# Editing a minibinder against ribonuclease VapC

The target was ribonuclease VapC from Thermaceae, a member of a family of RNA-cutting enzymes best known from toxin-antitoxin systems. The site was a surface of helices and loops where hydrophobic side chains lay among charged ones, many of them glutamates.

Target sequence: MEIPDLNVWFALLVPEHPFHSQALRYWEEAEDPALVRVTALGLLRLLTNPTAMDGKPLTVAEAWRVYRELRVASGVPLREEPPELEKVLEGFLSGVTPRLWTDAYLAAFALAGGYRLVSFDRDFLRFPGVPLKLLVP

Starting sequence of the 85-residue minibinder: ARRWERIFRNQEEFIRRFKAERRSNGNGNGDDGSDRITDIFRALLVFFARLLLRLIRKAKDDDERRELADFYRELVRLIRQALSA

Structure prediction before any mutation:
């Protein structure tokens, strides 16, 4: 069971993304990929963000529709927060800077829930014990 | 088997809506260069096909593989119709 991070989902959905081909190759081999609520919200924010979308953001309604189709037509579930998440997150605090709170949350989600985190970003290596698949461009 | 059948029905419904929306706009081609959502929906059609191919590769027996292959052929047909409309 796998949890792609925000940038993997964004690369997958946006055809002009520099890592789109790498995300598609991951998608072909993915093992029960799922969304986490914080990632889903981040995706909706990126799809509606002018800078992230090269000056052509989606409207809110359009981004919601894309998200819905990912959930429904691609069969991607939304996983509930594991009960032990905060206990695991406490073990990561030495690796957290203000910009890394969401990454630390996602790393704790993966470890506490028994998921493999999937990312292009080597910064996740700073969270000890997290099962991690690093995608390479 | 029941999970991927439901997924396929949802994919059919999406393709049907996509086709109807293109006809509604009076232009079946991607002539609107600012219509970003159409480009993303075209990428979703690719995701649907690749999902079924992944399921075929992971099928445990020949019956499941044949059923998934039938769905894949039908999905490709529907996508071609939706893109050519």
């Amino acid at each position: 069971m796998e949890i792609p991070d925000l940038n993997v989902w964004f690369a997958l959905l946006v055809p002009e993304h520099p890592f789109h081909s790498q995300a598609l190759r991951y998608w072909e081999e993915a093992e029960d990929p799922a969304l986490v609520r914080v990632t889903a919200l981040g995706l909706l924010r990126l799809l509606t963000n002018p800078t992230a979308m090269d000056g052509k953001p989606l409207t809110v309604a359009e981004a919601w529709r894309v998200y819905r189709e990912l959930r429904v037509a691609s069969g991607v579930p939304l996983r509930e927060e594991p009960p032990e998440l905060e206990k695991v997150l406490e073990g990561f605090l030495s690796g957290v800077t203000p910009r890394l709170w969401t990454d630390a949350y996602l790393a704790a989600f993966a470890l506490a829930g028994g998921y493999r985190l999937v990312s292009f970003d080597r910064d996740f290596l700073r969270f000890p014990g997290v099962p991690l698949k690093l995608l390479v461009p | 088997a029941r999970r991927w059948e439901r997924i396929f029905r949802n994919q059919e419904e999406f393709i049907r809506r996509f086709k109807a929306e293109r006809r509604s706009n009076g232009n079946g081609n991607g002539d609107d260069g600012s219509d970003r959502i159409t480009d993303i929906f075209r990428a979703l059609l690719v995701f649907f096909a690749r999902l079924l191919l992944r399921l075929i590769r992971k099928a445990k027996d020949d019956d499941e593989r044949r059923e998934l292959a039938d769905f894949y052929r039908e999905l490709v047909r529907l996508i071609r119709q939706a893109l050519s409309a």

All structures described here were computer models of the two proteins together, and all outcomes were predictions rather than measurements.

Two binder helices formed the starting interface. On helix 1, I7, N10, Q11 and F14 lay along the target's E69, V72, A73 and G75. Helix 2 ran from R36, beside the target's E16 and M53, through a hydrophobic middle that included I40, F41, F47 and F48, to R50, R54 and R57 near the target's W27 to A30. Each trial edited the best design so far, called the parent sequence, and was compared with it.

1. R to L at position 50 was predicted to boost binding. On helix 2, the arginine had touched the target's L24 and formed a salt bridge with its E28. Leucine gave up the bridge and rested against the target's W27 and E28, suggesting that nonpolar contact beside the tryptophan was worth more than the charge pair. This design became the parent sequence.

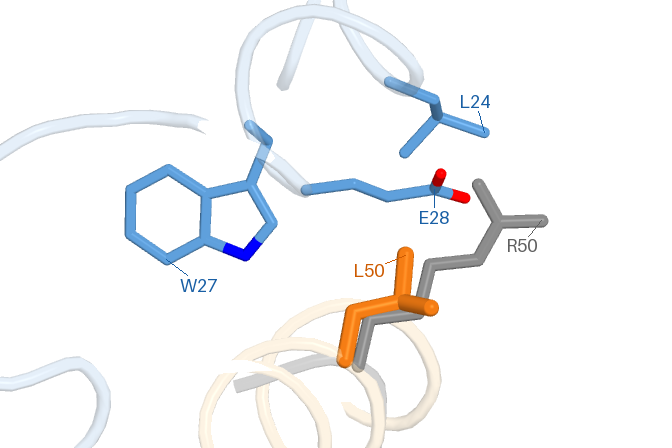
R to L at position 50, with the old side chain in gray, the new one in orange, and target residues L24, W27 and E28 in blue. Here and below, any dashes link polar atoms that lie close in one sampled model; only those that persist from model to model count as bonds in the text.

2. With R to L at position 57, predicted affinity decreased. This arginine, farther along helix 2, had made a hydrogen bond to the backbone of the target's E28 and a salt bridge with its E29. Leucine could make neither and found no lasting contact, so this acidic edge seemed to suit a long, positive side chain. The edit was dropped.

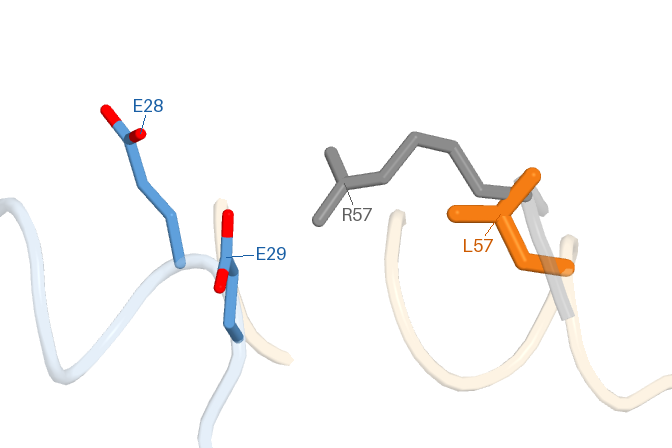
R to L at position 57, near target residues E28 and E29.

3. L to R at position 50, together with R to I at position 54, made the modelled interaction much weaker, and neither was kept. The binder could no longer be placed reliably. In the parent sequence, R54 had hydrogen-bonded to the target backbone at W27 and A30. Because the first edit merely restored the starting sequence, losing those bonds was the likelier cause of the uncertain placement.

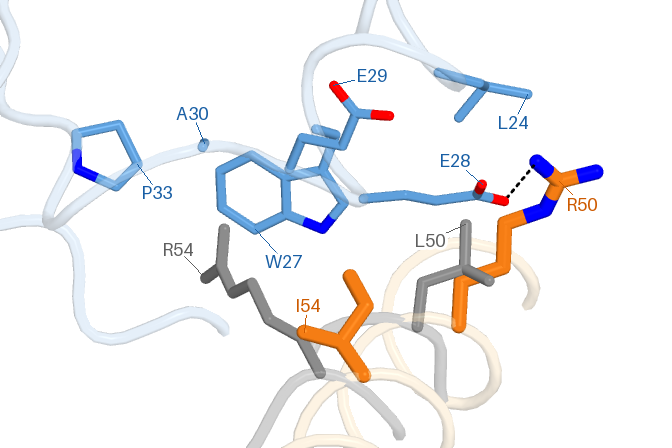
L to R at position 50 and R to I at position 54, with target residues L24, W27, E28, E29, A30 and P33.

4. F to R at position 48 was predicted to diminish binding sharply. The phenylalanine, in the middle of helix 2, had leaned on the target's A73, whereas the variant had no well-defined position on the target. A charged group was probably a poor substitute for a ring against that small nonpolar side chain. The binder kept F48.

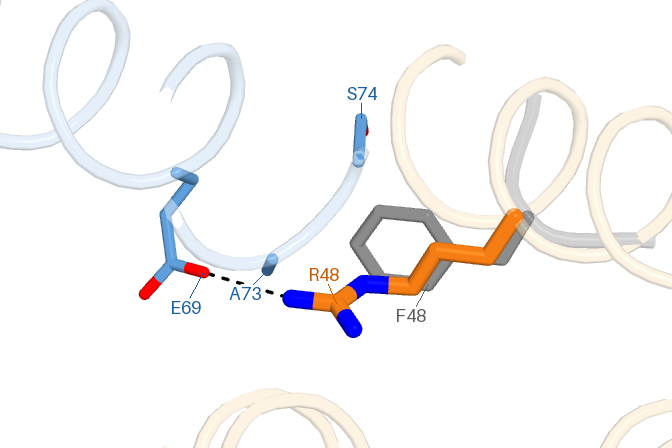
F to R at position 48, beside target residues E69, A73 and S74.

5. Predicted affinity decreased steeply with L to R at position 44. This helix 2 leucine had only grazed the target's L13 and E69, yet replacing it left no dependable model of the complex. Even with a glutamate nearby, arginine may have been too long and too costly to bury in the middle of the interface. The leucine stayed.

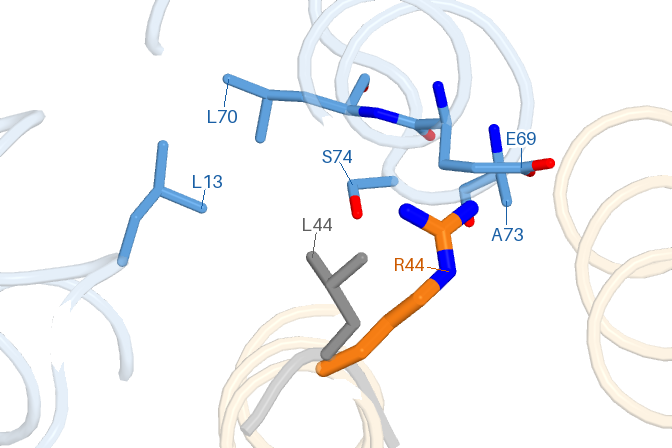
L to R at position 44, overlaid on the parent's pose, with target residues L13, E69, L70, A73 and S74.

6. The modelled interaction got far weaker after F to P at position 41, and the edit was discarded. The ring had lain against the target's R65; with proline, the binder's placement became uncertain. Proline lacks the backbone hydrogen that a helix uses for bonding, so it probably distorted helix 2 as well as removing a contact.

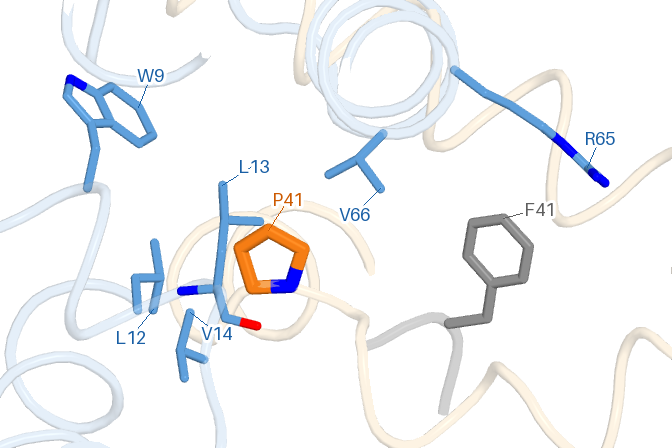
F to P at position 41, overlaid on the parent's pose, with target residues W9, L12, L13, V14, R65 and V66.

7. R to A at position 36 greatly decreased predicted affinity. Early in helix 2, the arginine had formed a salt bridge with the target's E16, bonded to the backbone of its M53, and stretched along its M53, K56 and L58. Alanine was presumably too short to replace this anchor, and no clear binding arrangement emerged. The parent sequence was unchanged.

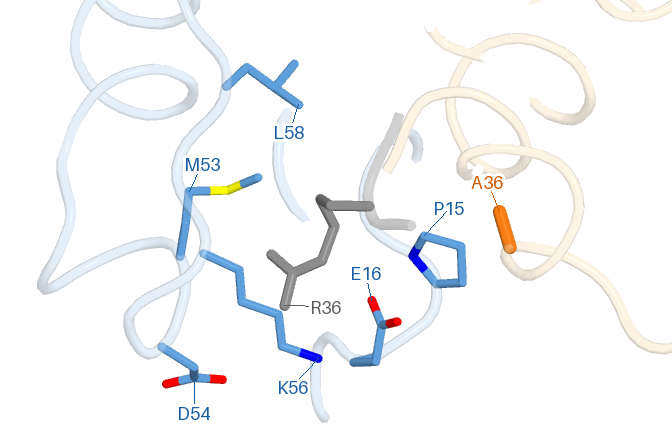
R to A at position 36, overlaid on the parent's pose, with target residues P15, E16, M53, D54, K56 and L58.

8. I to L at position 40 and L to F at position 51 were together predicted to diminish binding severely. On helix 2, I40 had nestled against the target's L58 and V66, and L51 against its S74. The variant could not be positioned with confidence and was set aside. Both edits preserved hydrophobic character, which pointed to a problem of shape, though either could have been responsible.

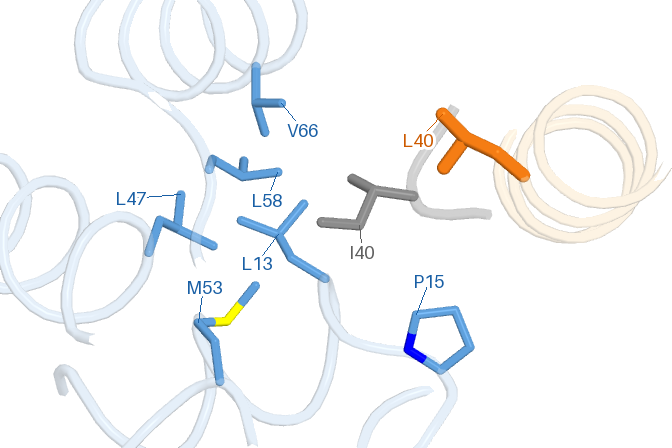
I to L at position 40, overlaid on the parent's pose, with target residues L13, P15, L47, M53, L58 and V66.

9. N to E at position 10 left predicted affinity about the same. The helix 1 asparagine had donated a hydrogen bond to the backbone of the target's V72. Glutamate lost that bond but stayed in contact with the target's V72 and A73, so the bond appeared dispensable. With no gain, the edit was not carried forward.

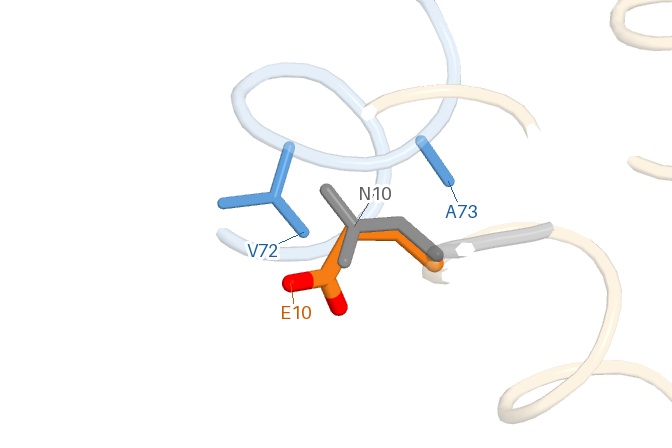
N to E at position 10, next to target residues V72 and A73.

10. D to E at position 35, paired with L to G at position 51, made the modelled interaction stronger. Position 35 had no persistent target contact before or after. Binder L51 had touched the target's S74, while glycine only brushed its W27. Elsewhere, binder F48 reached the target's S74, and binder I37 and F41 reached its V66, with I37 leaving its L58. Removing bulk may have let helix 2 settle differently, but neither edit was tested alone. Both entered the parent sequence.

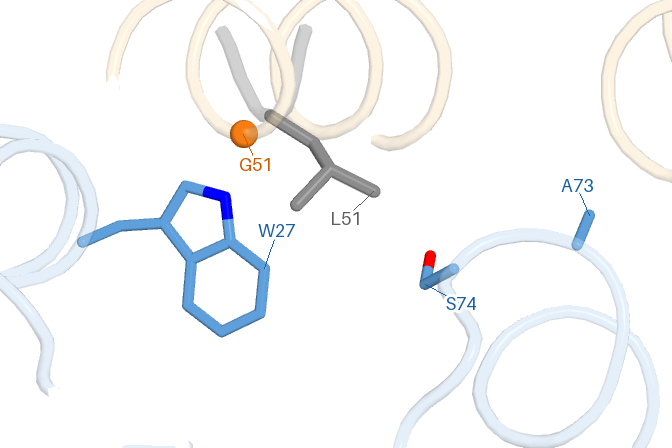
L to G at position 51, with target residues W27, A73 and S74.

11. A to S at position 43 plus L to A at position 52 decreased predicted affinity. Binder A43 had sat against the target's P15, but the serine hydrogen-bonded to its E62, with the binder in a different pose. Position 52 had no regular target contact in either design. The new hydroxyl or altered packing within the binder could have prompted the shift, and both edits were dropped.

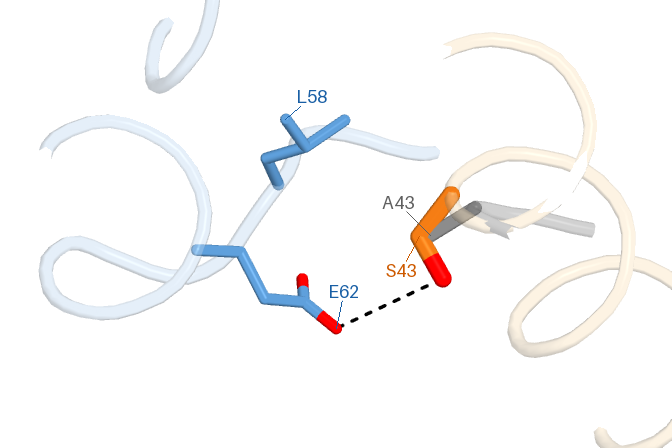
A to S at position 43, with the old binder overlaid on the new pose, near target residues L58 and E62.

12. Q to S at position 11 was predicted to diminish binding by a wide margin. On helix 1, glutamine had both pressed against the target's A73 and hydrogen-bonded to its backbone. The shorter serine kept the bond but lost the packing, a modest difference that did not fully explain so large a drop. The binder retained Q11.

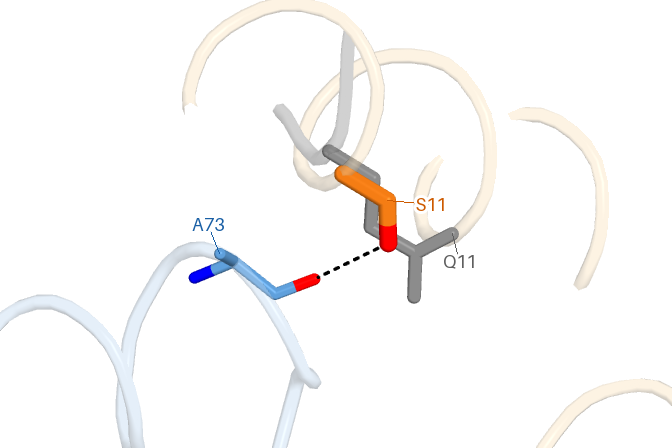
Q to S at position 11, beside target residue A73.

13. With E to G at position 21 and F to I at position 48, the modelled interaction got much weaker. Binder E21 had formed a salt bridge with the target's R65, and binder F48 had covered its A73 and S74. The variant had no trustworthy placement and was rejected. The lost bridge, a more flexible helix 1 or the missing ring could each have contributed.

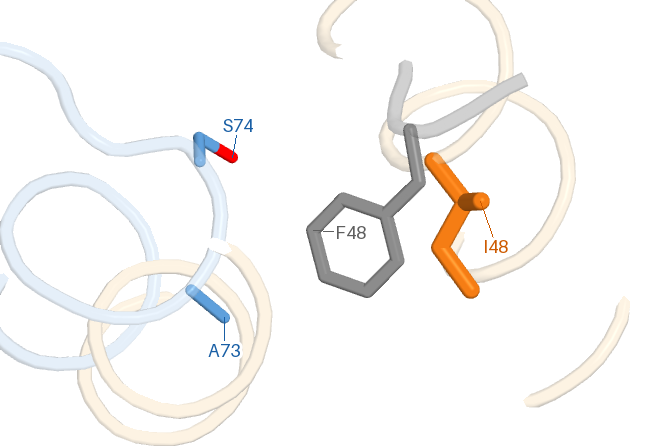
F to I at position 48, overlaid on the parent's pose, with target residues A73 and S74.

14. K to R at position 58 made little difference to predicted binding. Near the end of helix 2, lysine had skimmed the target's A30 and E31, and arginine made similarly faint contact with its E31 and D32. Either positive side chain seemed acceptable at this acidic rim, and the parent sequence kept lysine.

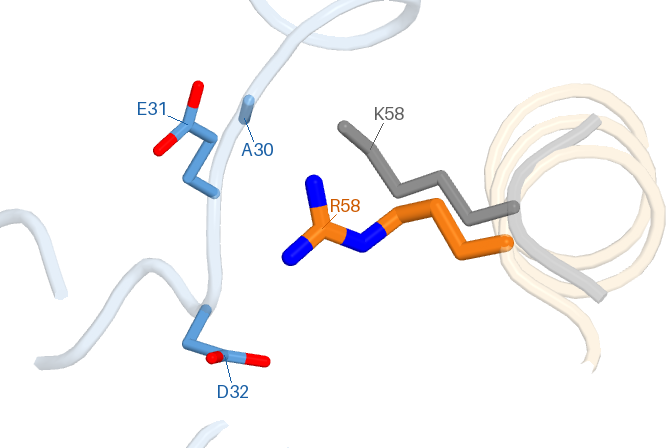
K to R at position 58, near target residues A30, E31 and D32.

15. K to Y at position 58 brought a large decrease in predicted affinity and was not adopted. With tyrosine, the binder's position on the target was unresolved. Losing a positive charge near the target's E31 and D32 may have mattered, consistent with arginine being tolerated, but the lysine's light contacts did not account for the size of the effect.

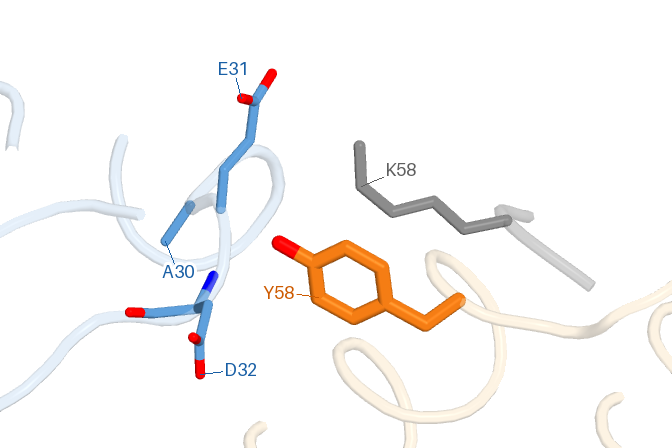
K to Y at position 58, overlaid on the parent's pose, with target residues A30, E31 and D32.

16. N to L at position 10 combined with I to L at position 40 was predicted to diminish binding greatly. Binder N10 had bonded to the target backbone at V72, and binder I40 had met its L58 and V66. The variant yielded no reliable complex and was discarded. Suspicion fell on leucine at position 40, which also appeared in trial 8, although it was never tried alone.

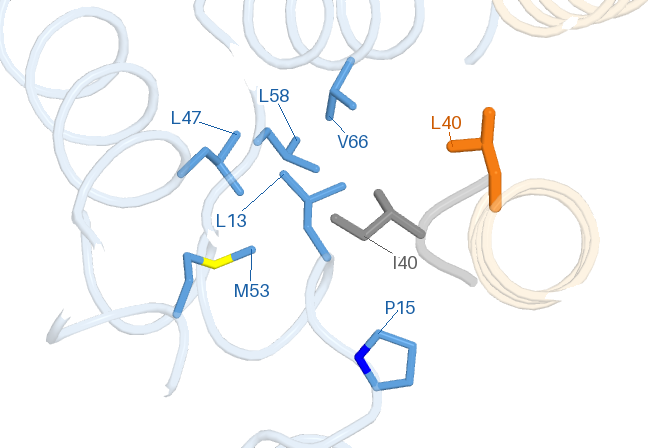
I to L at position 40, superimposed on the parent's pose, among target residues L13, P15, L47, M53, L58 and V66.

17. After L to Y at position 50, the modelled interaction was about as strong as before. Both side chains lay against the target's L24, W27 and E28. This patch apparently accepted either an aliphatic or an aromatic surface, with no reward for extra size, so leucine remained.

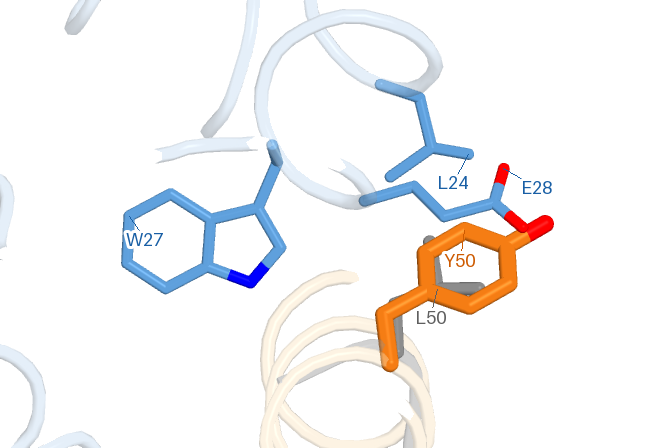
L to Y at position 50, with target residues L24, W27 and E28.

18. Predicted affinity held roughly steady with F to L at position 41. Leucine kept the contact with the target's R65 but lost the one with its V66, while binder I37 shifted from the target's V66 to its L58. Read alongside trial 6, this suggested that a helix-friendly hydrophobic residue was enough here. The parent sequence stayed as it was.

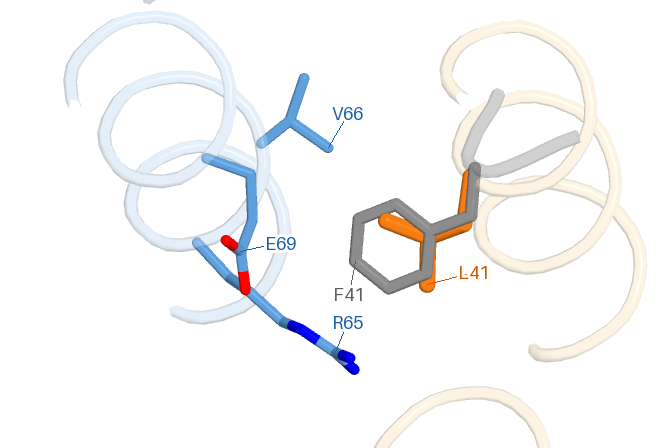
F to L at position 41, beside target residues R65, V66 and E69.

19. F to I at position 47 increased predicted affinity. In the middle of helix 2, the ring had contacted the target's L12, L24, W27 and L70. Of these, isoleucine kept L12 and W27, and the hydrogen bond between its backbone and W27 persisted. Binder I37 and F41 left the target's V66, and I37 regained its L58. The smaller side chain may have fitted more comfortably, though the contacts alone did not explain the gain. The edit was carried forward.

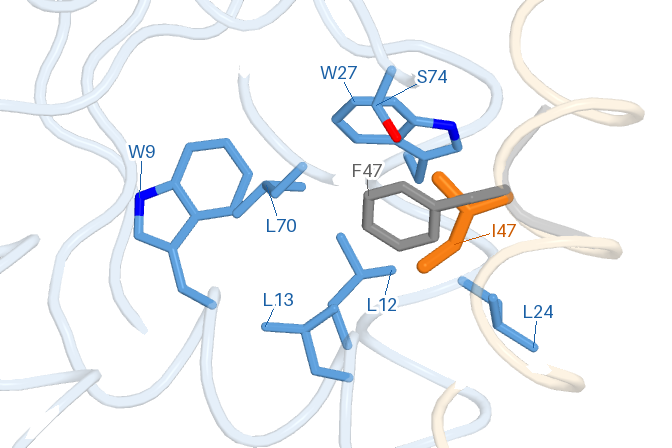
F to I at position 47, among target residues W9, L12, L13, L24, W27, L70 and S74.

The best design came from trial 19, and its predicted binding was far stronger than that of the starting design. It carried D to E at position 35, F to I at position 47, R to L at position 50 and L to G at position 51, and its interface was modelled with confidence.

Final sequence: ARRWERIFRNQEEFIRRFKAERRSNGNGNGDDGSERITDIFRALLVIFALGLLRLIRKAKDDDERRELADFYRELVRLIRQALSA

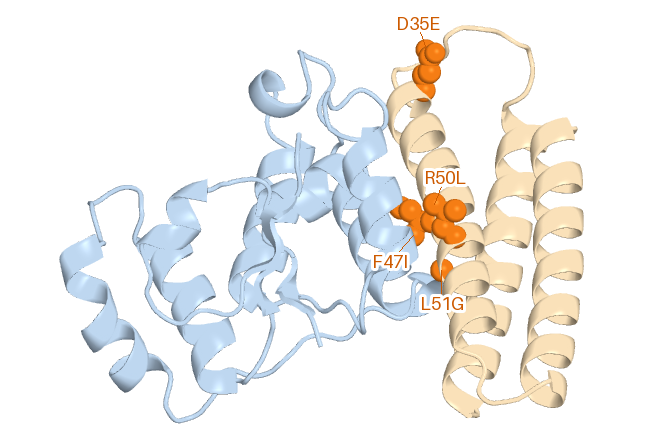
The whole final complex, with the target in pale blue, the binder in pale orange, and side chains that differ from the start as orange spheres.

For this target, the predictions favored a helix with a hydrophobic middle and positive residues toward both ends. At one end, binder R36 reached the target backbone at M53 and K56. At the other, binder R54 and R57 bonded to the backbone along the target's W27 to A30, and position 58 accepted lysine or arginine. Helix 1 added support around the target's A73, where glutamine at binder position 11 was strongly preferred to serine.

In the middle, fit appeared to matter more than bulk. The models favored binder I47 against the target's L12 and W27, leucine or tyrosine at position 50 over its L24 and W27, and phenylalanine or leucine at position 41 beside its R65. They also favored keeping binder L44 and F48 and, on the less direct evidence of paired edits, I40, A43 and a very small residue at position 51. The predictions argued against arginine at positions 44 or 48, proline at position 41, and uncharged replacements for the binder's positive residues at 36, 54, 57 and 58.